The surface this nanobody covers on a DUF29 domain-containing protein from Endozoicomonas has two parts: a largely hydrophobic helix end with the loop that follows it, and a second, more polar stretch of helix and loop. Every structure and outcome here is computed, with binding judged from predicted interfaces rather than measured.

Target: MKDLYETDYYRWVEQQKEYLTNRQFDQLDVDNLIGEIDDMGSELDTLESRLTTLLLHLLKYDYQVRILNPILPEPYNCRDWMATIDRTRIAIRKLLKKRPHLKSMLNISMNEAYPDGKLLAIKEMNRYVMKHQQLDEHSFPEICPWTFDQVMEEDWLPSSY

Starting nanobody: QVQLVESGGGLVQAGDSLRLSCAASGLTISTYYLGWFRQAPGREREFVASIDVDGSRTYGTDSVKGRFAISRDNAKNTMYLQMNSLKPEDTAVYYCAAVVLEADGNIKLYWGQGTQVTVSS

Computed backbone of the complex, before any changes:
Amino acid sequence: MKDLYETDYYRWVEQQKEYLTNRQFDQLDVDNLIGEIDDMGSELDTLESRLTTLLLHLLKYDYQVRILNPILPEPYNCRDWMATIDRTRIAIRKLLKKRPHLKSMLNISMNEAYPDGKLLAIKEMNRYVMKHQQLDEHSFPEICPWTFDQVMEEDWLPSSY
Amino acid sequence: QVQLVESGGGLVQAGDSLRLSCAASGLTISTYYLGWFRQAPGREREFVASIDVDGSRTYGTDSVKGRFAISRDNAKNTMYLQMNSLKPEDTAVYYCAAVVLEADGNIKLYWGQGTQVTVSS
């Protein structure tokens, strides 16, 4: 009987909400409430990190296929980047299945992830394309050009041929 | 020191023709793959046409096939884009590009500054 949190999580949630509503603060399960708040923050950070990786690779793929491959004699097939995109989509789907409440944070998480994804895409492409007119902030859109639904669509890849 | 300079852009009517030129200095285009790209307001830069080092093959995106032709004149160190049957949808800044793969696997890619093409209906 020590820990309703572990035996019936749903009932524990309603109980803590009742205690807060009735200002019964001495009854609160403070340690587990703090743990839940920490878990929420950690899960948001994980979502943003996964989206950063996803957007990074979608931006690199788009630049490679739209800009570099059409003019190159031997186009890069992007196989490794496509594999990372697939694995990252799976990881995001698993996270959202486990924590459905994160679905209300998708637009915010995309907006937070895109600037870092863009910065990393610029840096990583510049390691590949050196010494000349390198990529900068103007090489990719200032605002994410894709919605969450687009980037998570199975087998979707940006291509503007 | 390397410079690609586009010229020949302007304002034209739908159905008109334009010829864009891209003059290179500081590099010799004869060893380069050459291409044209365009960027309309609010859109990503997109591929238009490219030509192989020896001119044996040219490539063009579907929306311009049959209307645009890329060519190179290595003696003048210049590439061209002949644009026929222009449509308002062709309105964009047009960029020339030159690329070579170096023996160490690095890519040298050069862009021009761009030339505006505006097609009114």

Numbering is sequential along each chain, not by an antibody scheme. At the outset, the binder's framework, CDR1 and CDR2 lie over target residues Arg66 to Pro73, while CDR3 reaches from Ile71 and Leu72 across to His132. Substitutions are always in the binder, and each variant is compared with the template, the best design so far.

## Variant 1

Arginine 57 goes to lysine in CDR2, with asparagine 106 to lysine and lysine 108 to tyrosine in CDR3. Of the old residues, only Asn106 reaches the target, grazing Tyr128. The variant is predicted to bind better and becomes the template.

Lys106 hydrogen-bonds to the backbone of target Arg127, both it and Tyr108 rest on Met130, and binder Ile107 gains a backbone bond to that methionine. Lys57 stays clear, so the gain probably comes from CDR3.

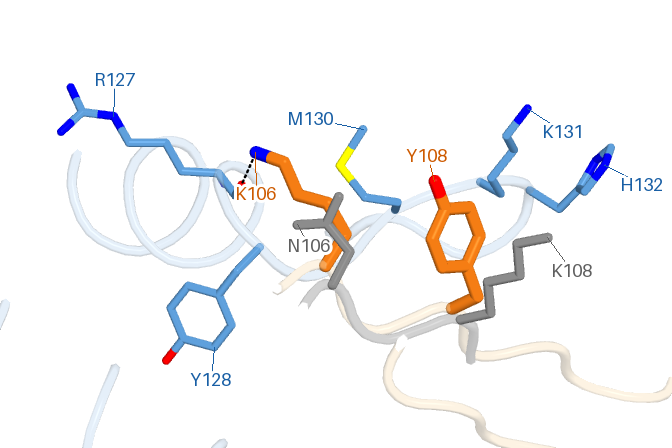
Asparagine 106 to lysine and lysine 108 to tyrosine near target Arg127 and Met130, with old side chains gray, new ones orange and target residues blue. In every panel, a dashed line is a polar contact in that particular model; the discussion ignores those that don't recur across predictions.

## Variant 2

Here serine 50 goes to phenylalanine, isoleucine 107 to glutamine and leucine 109 to tyrosine. Ser50 hydrogen-bonds to the backbone of target Pro70, Ile107 lies against Leu72 and Tyr128, and Leu109 brushes Tyr63, Leu68 and Gln133. Predicted affinity falls sharply.

No reliable complex emerges. Losing the serine hydroxyl or putting an amide on a hydrophobic patch could each be responsible.

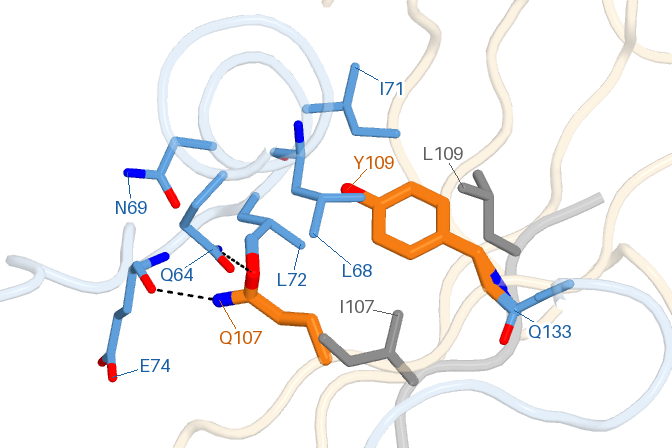
Isoleucine 107 to glutamine and leucine 109 to tyrosine near target Leu68, Leu72 and Gln133.

## Variant 3

Valine 100, which has no lasting target contact, goes to threonine. Predicted binding is essentially unchanged, and the template stays. The similarly shaped threonine also remains off the interface.

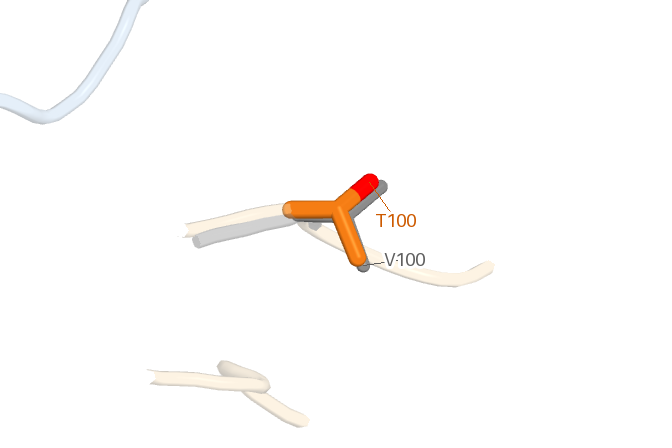
Valine 100 to threonine, with no target residue near enough to draw.

## Variant 4

Valine 99 goes to arginine, isoleucine 107 to phenylalanine and tyrosine 108 to isoleucine. The old side chains meet target Ile71, Leu72 with Tyr128, and Met130, respectively. This combination is predicted to bind far worse.

Its placement is uncertain. A long, charged arginine seems ill suited to Ile71, though the phenylalanine may also crowd its site.

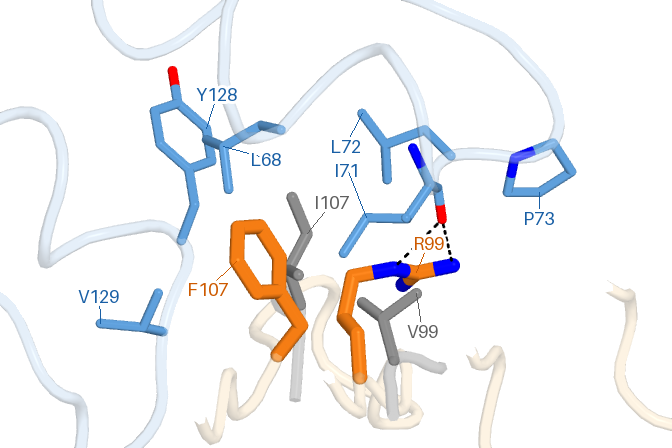
Isoleucine 107 to phenylalanine and valine 99 to arginine near target Ile71, Leu72 and Tyr128.

## Variant 5

Glycine 35 goes to proline, valine 99 to phenylalanine and leucine 109 to phenylalanine. Val99 sits on target Ile71, which Gly35 just reaches, and Leu109 makes only glancing contacts. The variant comes out far behind in the prediction.

The model cannot dock it convincingly. The rings may overfill the interface, or proline may distort the binder's strand.

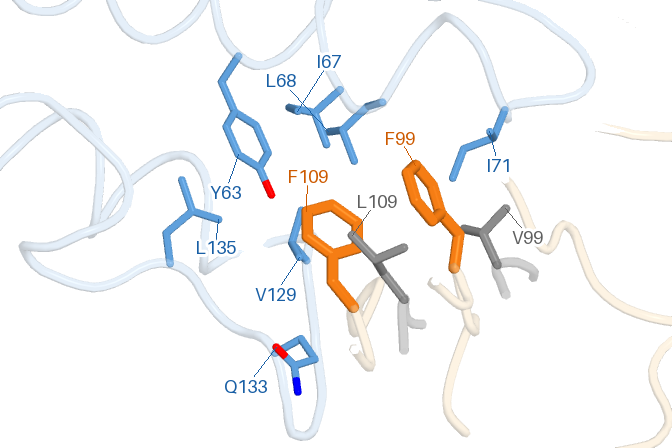
Leucine 109 and valine 99 to phenylalanine, overlaid on the template's pose near target Tyr63, Ile67 and Ile71.

## Variant 6

The substitutions are tyrosine 33 to phenylalanine, serine 50 to proline and leucine 109 to tyrosine. Tyr33 rests on target Pro73, Ser50 bonds to Pro70, and Leu109 skims Leu68 and its neighbours. Together they are predicted to weaken binding greatly.

No dependable pose results. Proline cannot supply the serine's hydrogen bond, but its share of the loss is unknown.

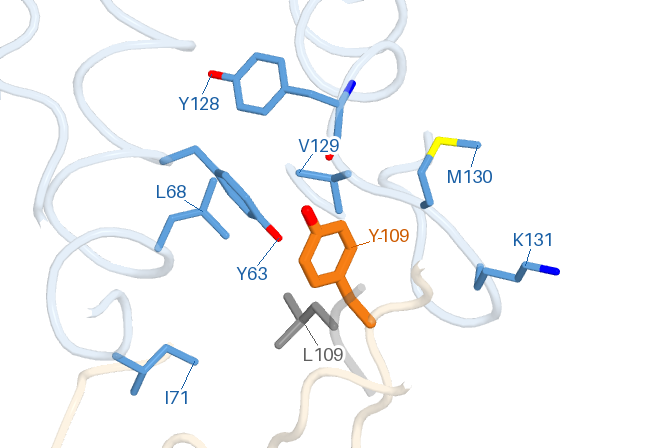
Leucine 109 to tyrosine, overlaid on the template's pose near target Tyr63, Leu68 and Met130.

## Variant 7

Tyrosine 110, in light contact with target Gln133, goes to proline. Predicted affinity drops steeply, with no trustworthy pose.

So light a contact hardly explains this. More likely, proline disturbs the main chain beside binder Trp111, whose backbone bonds to Gln133.

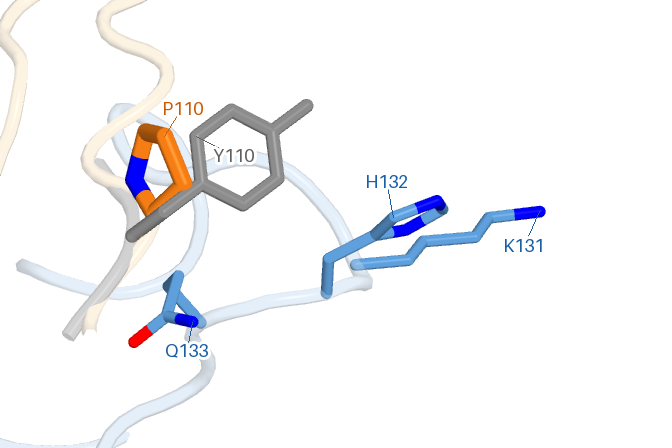
Tyrosine 110 to proline beside target Lys131, His132 and Gln133.

## Variant 8

Valine 100 goes to threonine, leucine 101 to valine and tyrosine 108 to serine. Only Tyr108 has a steady partner, target Met130. The variant is predicted to bind more tightly, and all three substitutions enter the template.

Val101 now reaches target Pro73, while Ser108 only brushes Met130. Binder Lys106 loses its bond to Arg127, and Ile107 its side-chain contact with Tyr128, so the contacts explain the gain poorly. Threonine alone was neutral, which points toward 101 or 108.

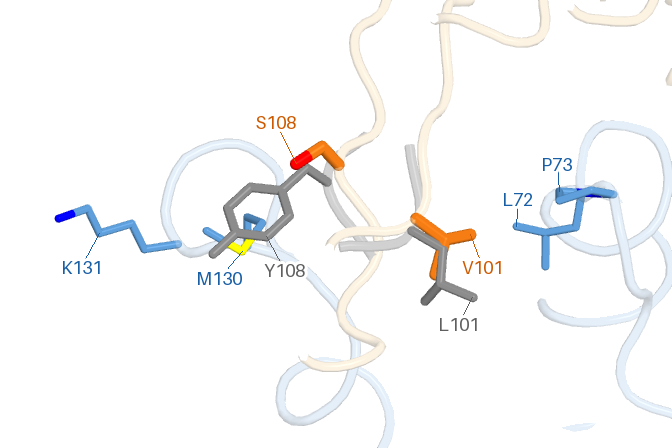
Tyrosine 108 to serine and leucine 101 to valine near target Pro73 and Met130.

## Variant 9

Serine 50 goes to methionine, glutamate 102 to phenylalanine and tyrosine 110 to serine. Ser50 holds the backbone of target Pro70, Glu102 grazes Met130, and Tyr110 lies on Gln133. The result is predicted to bind much more weakly.

The binder finds no well-defined position, perhaps because both a hydrogen bond and an aromatic contact are removed.

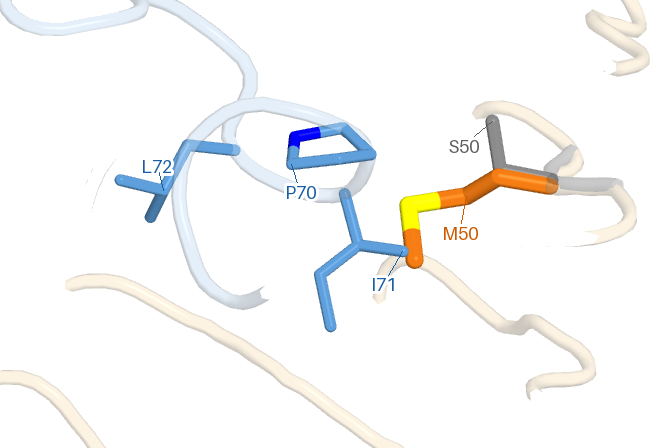
Serine 50 to methionine, overlaid on the template's pose near target Pro70, Ile71 and Leu72.

## Variant 10

Valine 99, against target Ile71, goes to alanine. This is predicted to strengthen binding greatly, and Ala99 joins the template.

Alanine still touches Ile71, and binder Tyr33 now does too, in place of Phe47. Further along CDR3, Glu102 settles against target Lys131 and Asp104 forms a salt bridge with it, while Val101 leaves Pro73 and Ile107 gives up its backbone bond to Tyr128. The smaller side chain apparently lets the loop reseat itself, which fits the poor predictions for variants carrying arginine or phenylalanine here.

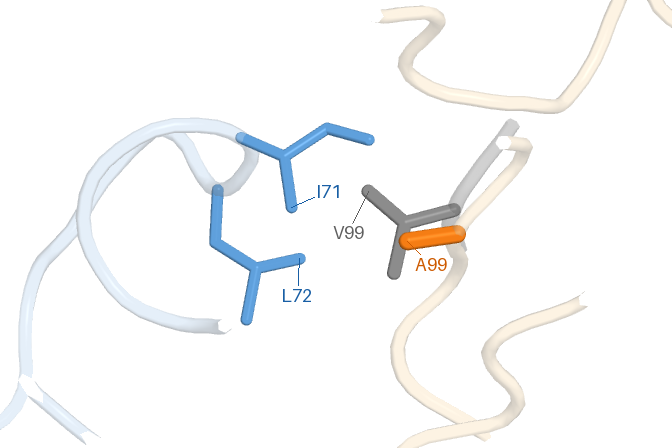
Valine 99 to alanine beside target Ile71 and Leu72.

## Variant 11

Glycine 35, at the edge of target Ile71, goes to histidine. The variant is predicted to bind far worse.

Histidine presses on Ile71, but binder Tyr33 loses that contact, Ser50 loses its bond to Pro70, and Glu102 moves from Lys131 to Met130. The ring probably takes up space needed for close seating.

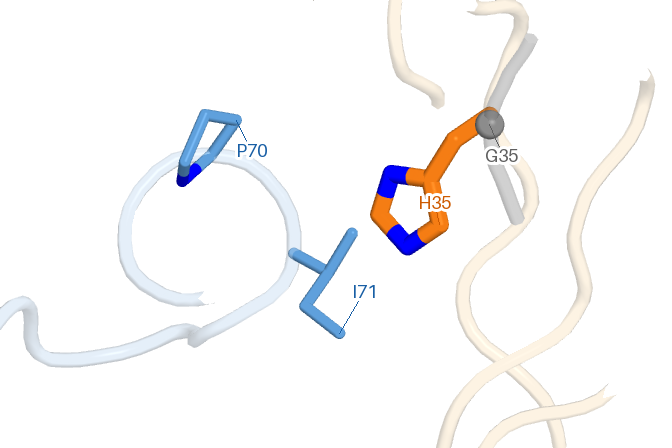
Glycine 35 to histidine beside target Pro70 and Ile71.

## Variant 12

Aspartate 104 goes to asparagine, lysine 106 to isoleucine and serine 108 to leucine. In the template, Asp104 pairs with target Lys131, Lys106 bonds to Arg127 and runs along Tyr128 to Lys131, and Ser108 touches His132. Predicted affinity falls.

Asn104 and Leu108 hold no steady contact, and Ile106 keeps only Tyr128 and Met130. The backbone bonds of binder Ile107 slip from target Val129 and Lys131 to Tyr128 and Met130, the earlier register. Losing the charged anchors plausibly lets the loop slide.

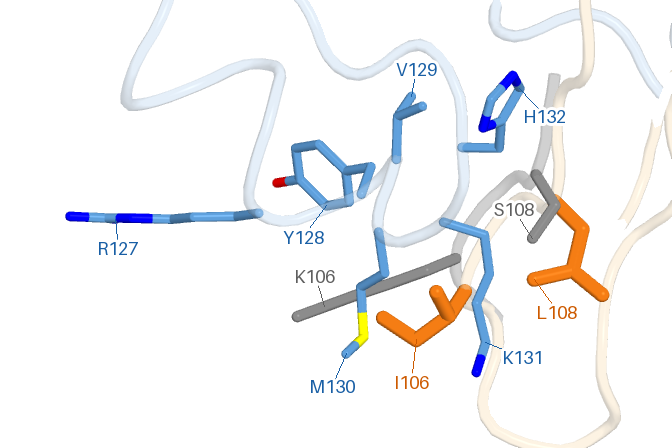
Lysine 106 to isoleucine and serine 108 to leucine along target Arg127 to His132.

## Variant 13

Tyrosine 33 goes to methionine, glycine 35 to serine and serine 108 to glutamate. Tyr33 covers target Ile71 and Pro73, Gly35 skims Ile71, and Ser108 meets His132. The prediction puts this variant far behind.

The new residues keep those partners, and Glu108 adds Met130. However, binder Asp104 loses its salt bridge, Lys106 loses its hydrogen bond, and Ile107 takes the earlier register. That shift may account for the drop, though its trigger is unclear.

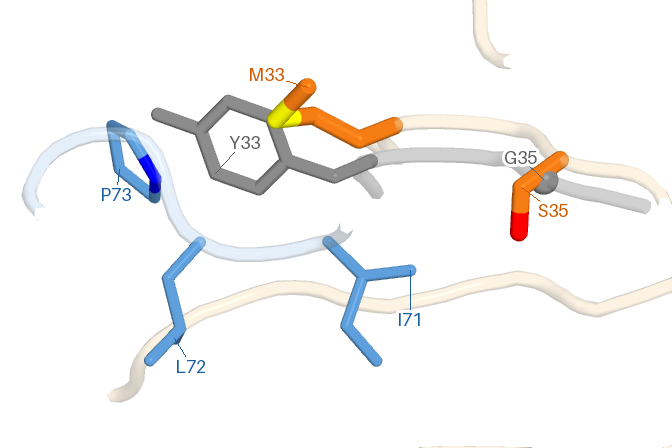
Tyrosine 33 to methionine and glycine 35 to serine near target Ile71 and Pro73.

## Variant 14

Leucine 34 goes to histidine, serine 50 to valine and leucine 109 to threonine. Leu34 grazes target Ile71, Ser50 bonds to Pro70, and Leu109 now rests on Met130. The set is predicted to bind much worse.

No credible pose remains. Valine lacks the hydroxyl, and position 34 normally faces the nanobody's core, where histidine could be disruptive.

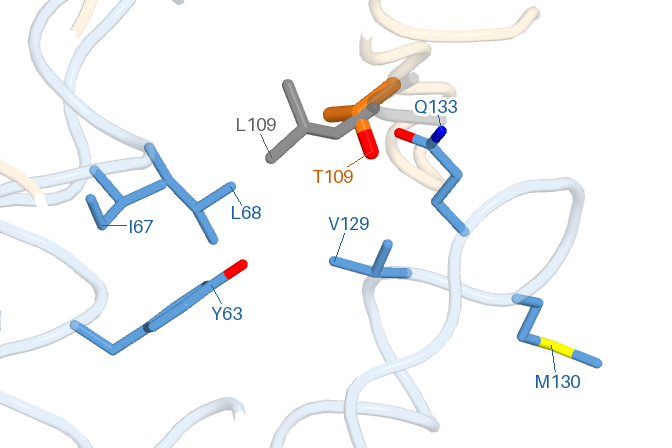
Leucine 109 to threonine near target Tyr63, Leu68 and Met130.

## Variant 15

Serine 50 goes to alanine, aspartate 104 to glutamate and serine 108 to arginine. Their old target partners are Pro70, Lys131 and His132, respectively. Predicted affinity falls a long way.

Ala50 merely brushes Pro70 and Ile71, Glu104 makes no salt bridge despite its charge, and Arg108 lies on Met130. Losing polar anchors on both parts of the site is the likely cost.

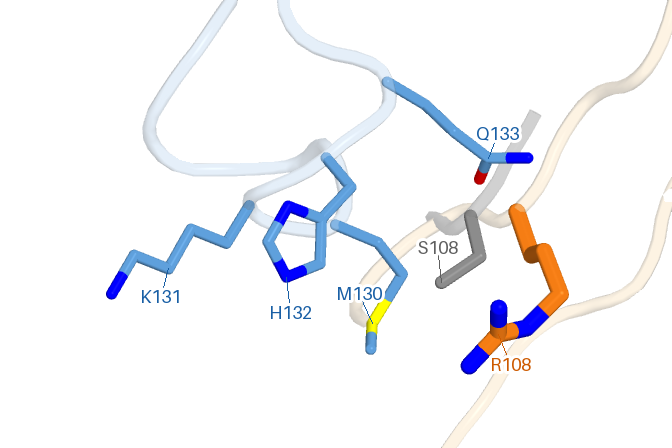
Serine 108 to arginine near target Met130, Lys131 and His132.

## Variant 16

Lysine 106, bonded to the backbone of target Arg127 and lying along Tyr128 to Lys131, goes to arginine. The variant is predicted to bind more weakly.

Arginine keeps only Tyr128 and Met130, binder Asp104 loses its salt bridge, and Ile107 changes register. Positive charge alone seems insufficient, and lysine's slimmer tip may fit better.

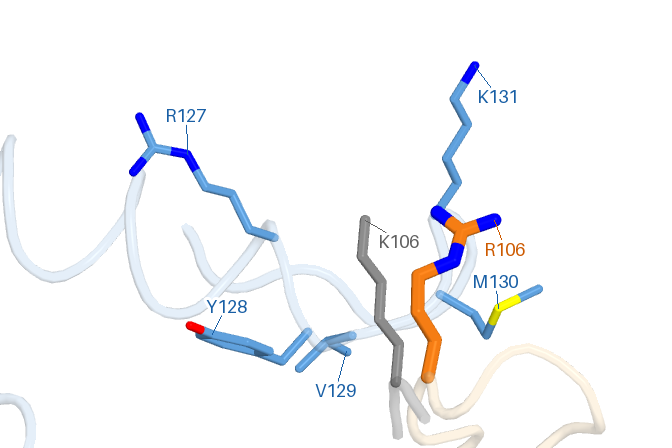
Lysine 106 to arginine along target Arg127 to Lys131.

## Variant 17

Tyrosine 110, now against target His132 and Gln133, goes to glutamate. The substitution is predicted to weaken binding.

Glutamate hydrogen-bonds to both residues, yet binder Glu102 and Asp104 leave Lys131, and Lys106 releases Arg127. The ring may steady the loop in a way the new bonds cannot.

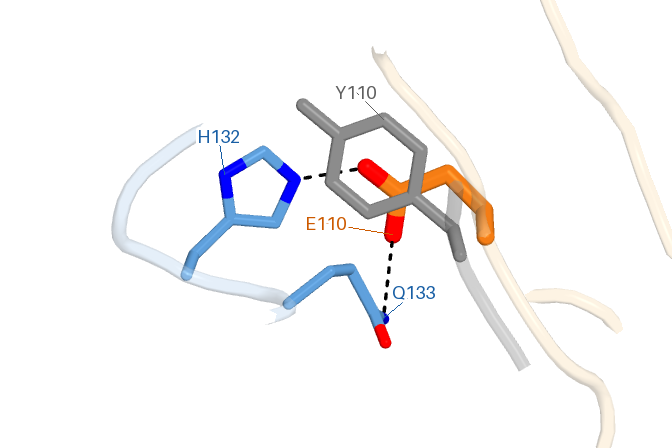
Tyrosine 110 to glutamate beside target His132 and Gln133.

## Variant 18

Threonine 100 goes to valine, lysine 106 to asparagine and serine 108 to lysine, all starting residues. Thr100 has no steady partner, Lys106 spans target Arg127 to Lys131, and Ser108 touches His132. This variant is predicted to bind far more weakly.

Val100 grazes target Leu72, Asn106 and Lys108 rest only on Met130, and the Asp104 salt bridge disappears. Asparagine is probably too short to replace lysine, although it is not tested alone.

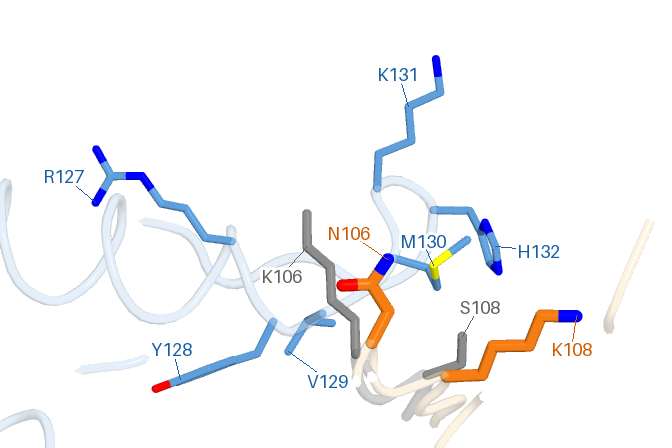
Lysine 106 to asparagine and serine 108 to lysine along target Arg127 to His132.

## The resulting design

The best design is variant 10, predicted to bind far better than the start, with a confidently modelled interface. It carries Lys57, Ala99, Thr100, Val101, Lys106 and Ser108.

Final nanobody: QVQLVESGGGLVQAGDSLRLSCAASGLTISTYYLGWFRQAPGREREFVASIDVDGSKTYGTDSVKGRFAISRDNAKNTMYLQMNSLKPEDTAVYYCAAATVEADGKISLYWGQGTQVTVSS

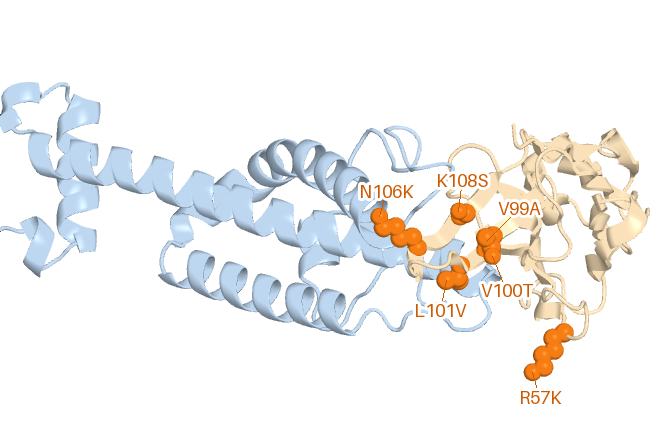
The whole final complex, with the target pale blue, the binder pale orange and side chains that differ from the start as orange spheres.

## What the target wants

Around target Ile67, Pro70, Ile71 and Pro73, the predictions favor hydrophobic cover from binder Tyr33, Phe37, Phe47 and Trp111, with small residues at 35 and 99. Ser50 supplies a hydroxyl to the Pro70 backbone, and every variant replacing it fares poorly, though always alongside other substitutions. Binder Glu44 and Arg45 hold target Arg66, but neither is varied.

Along target Arg127 to Gln133, the predictions favor a CDR3 whose Ile107 pairs its backbone with Val129 and Lys131 while its side chain covers Leu68 and Leu72. Supporting that arrangement are lysine at 106, aspartate at 104 facing Lys131, serine at 108, leucine at 109 on Met130, and tyrosine at 110. They argue against bulk beside Ile71, arginine at 106, and proline or glutamate at 110, even when a substitution adds local contacts.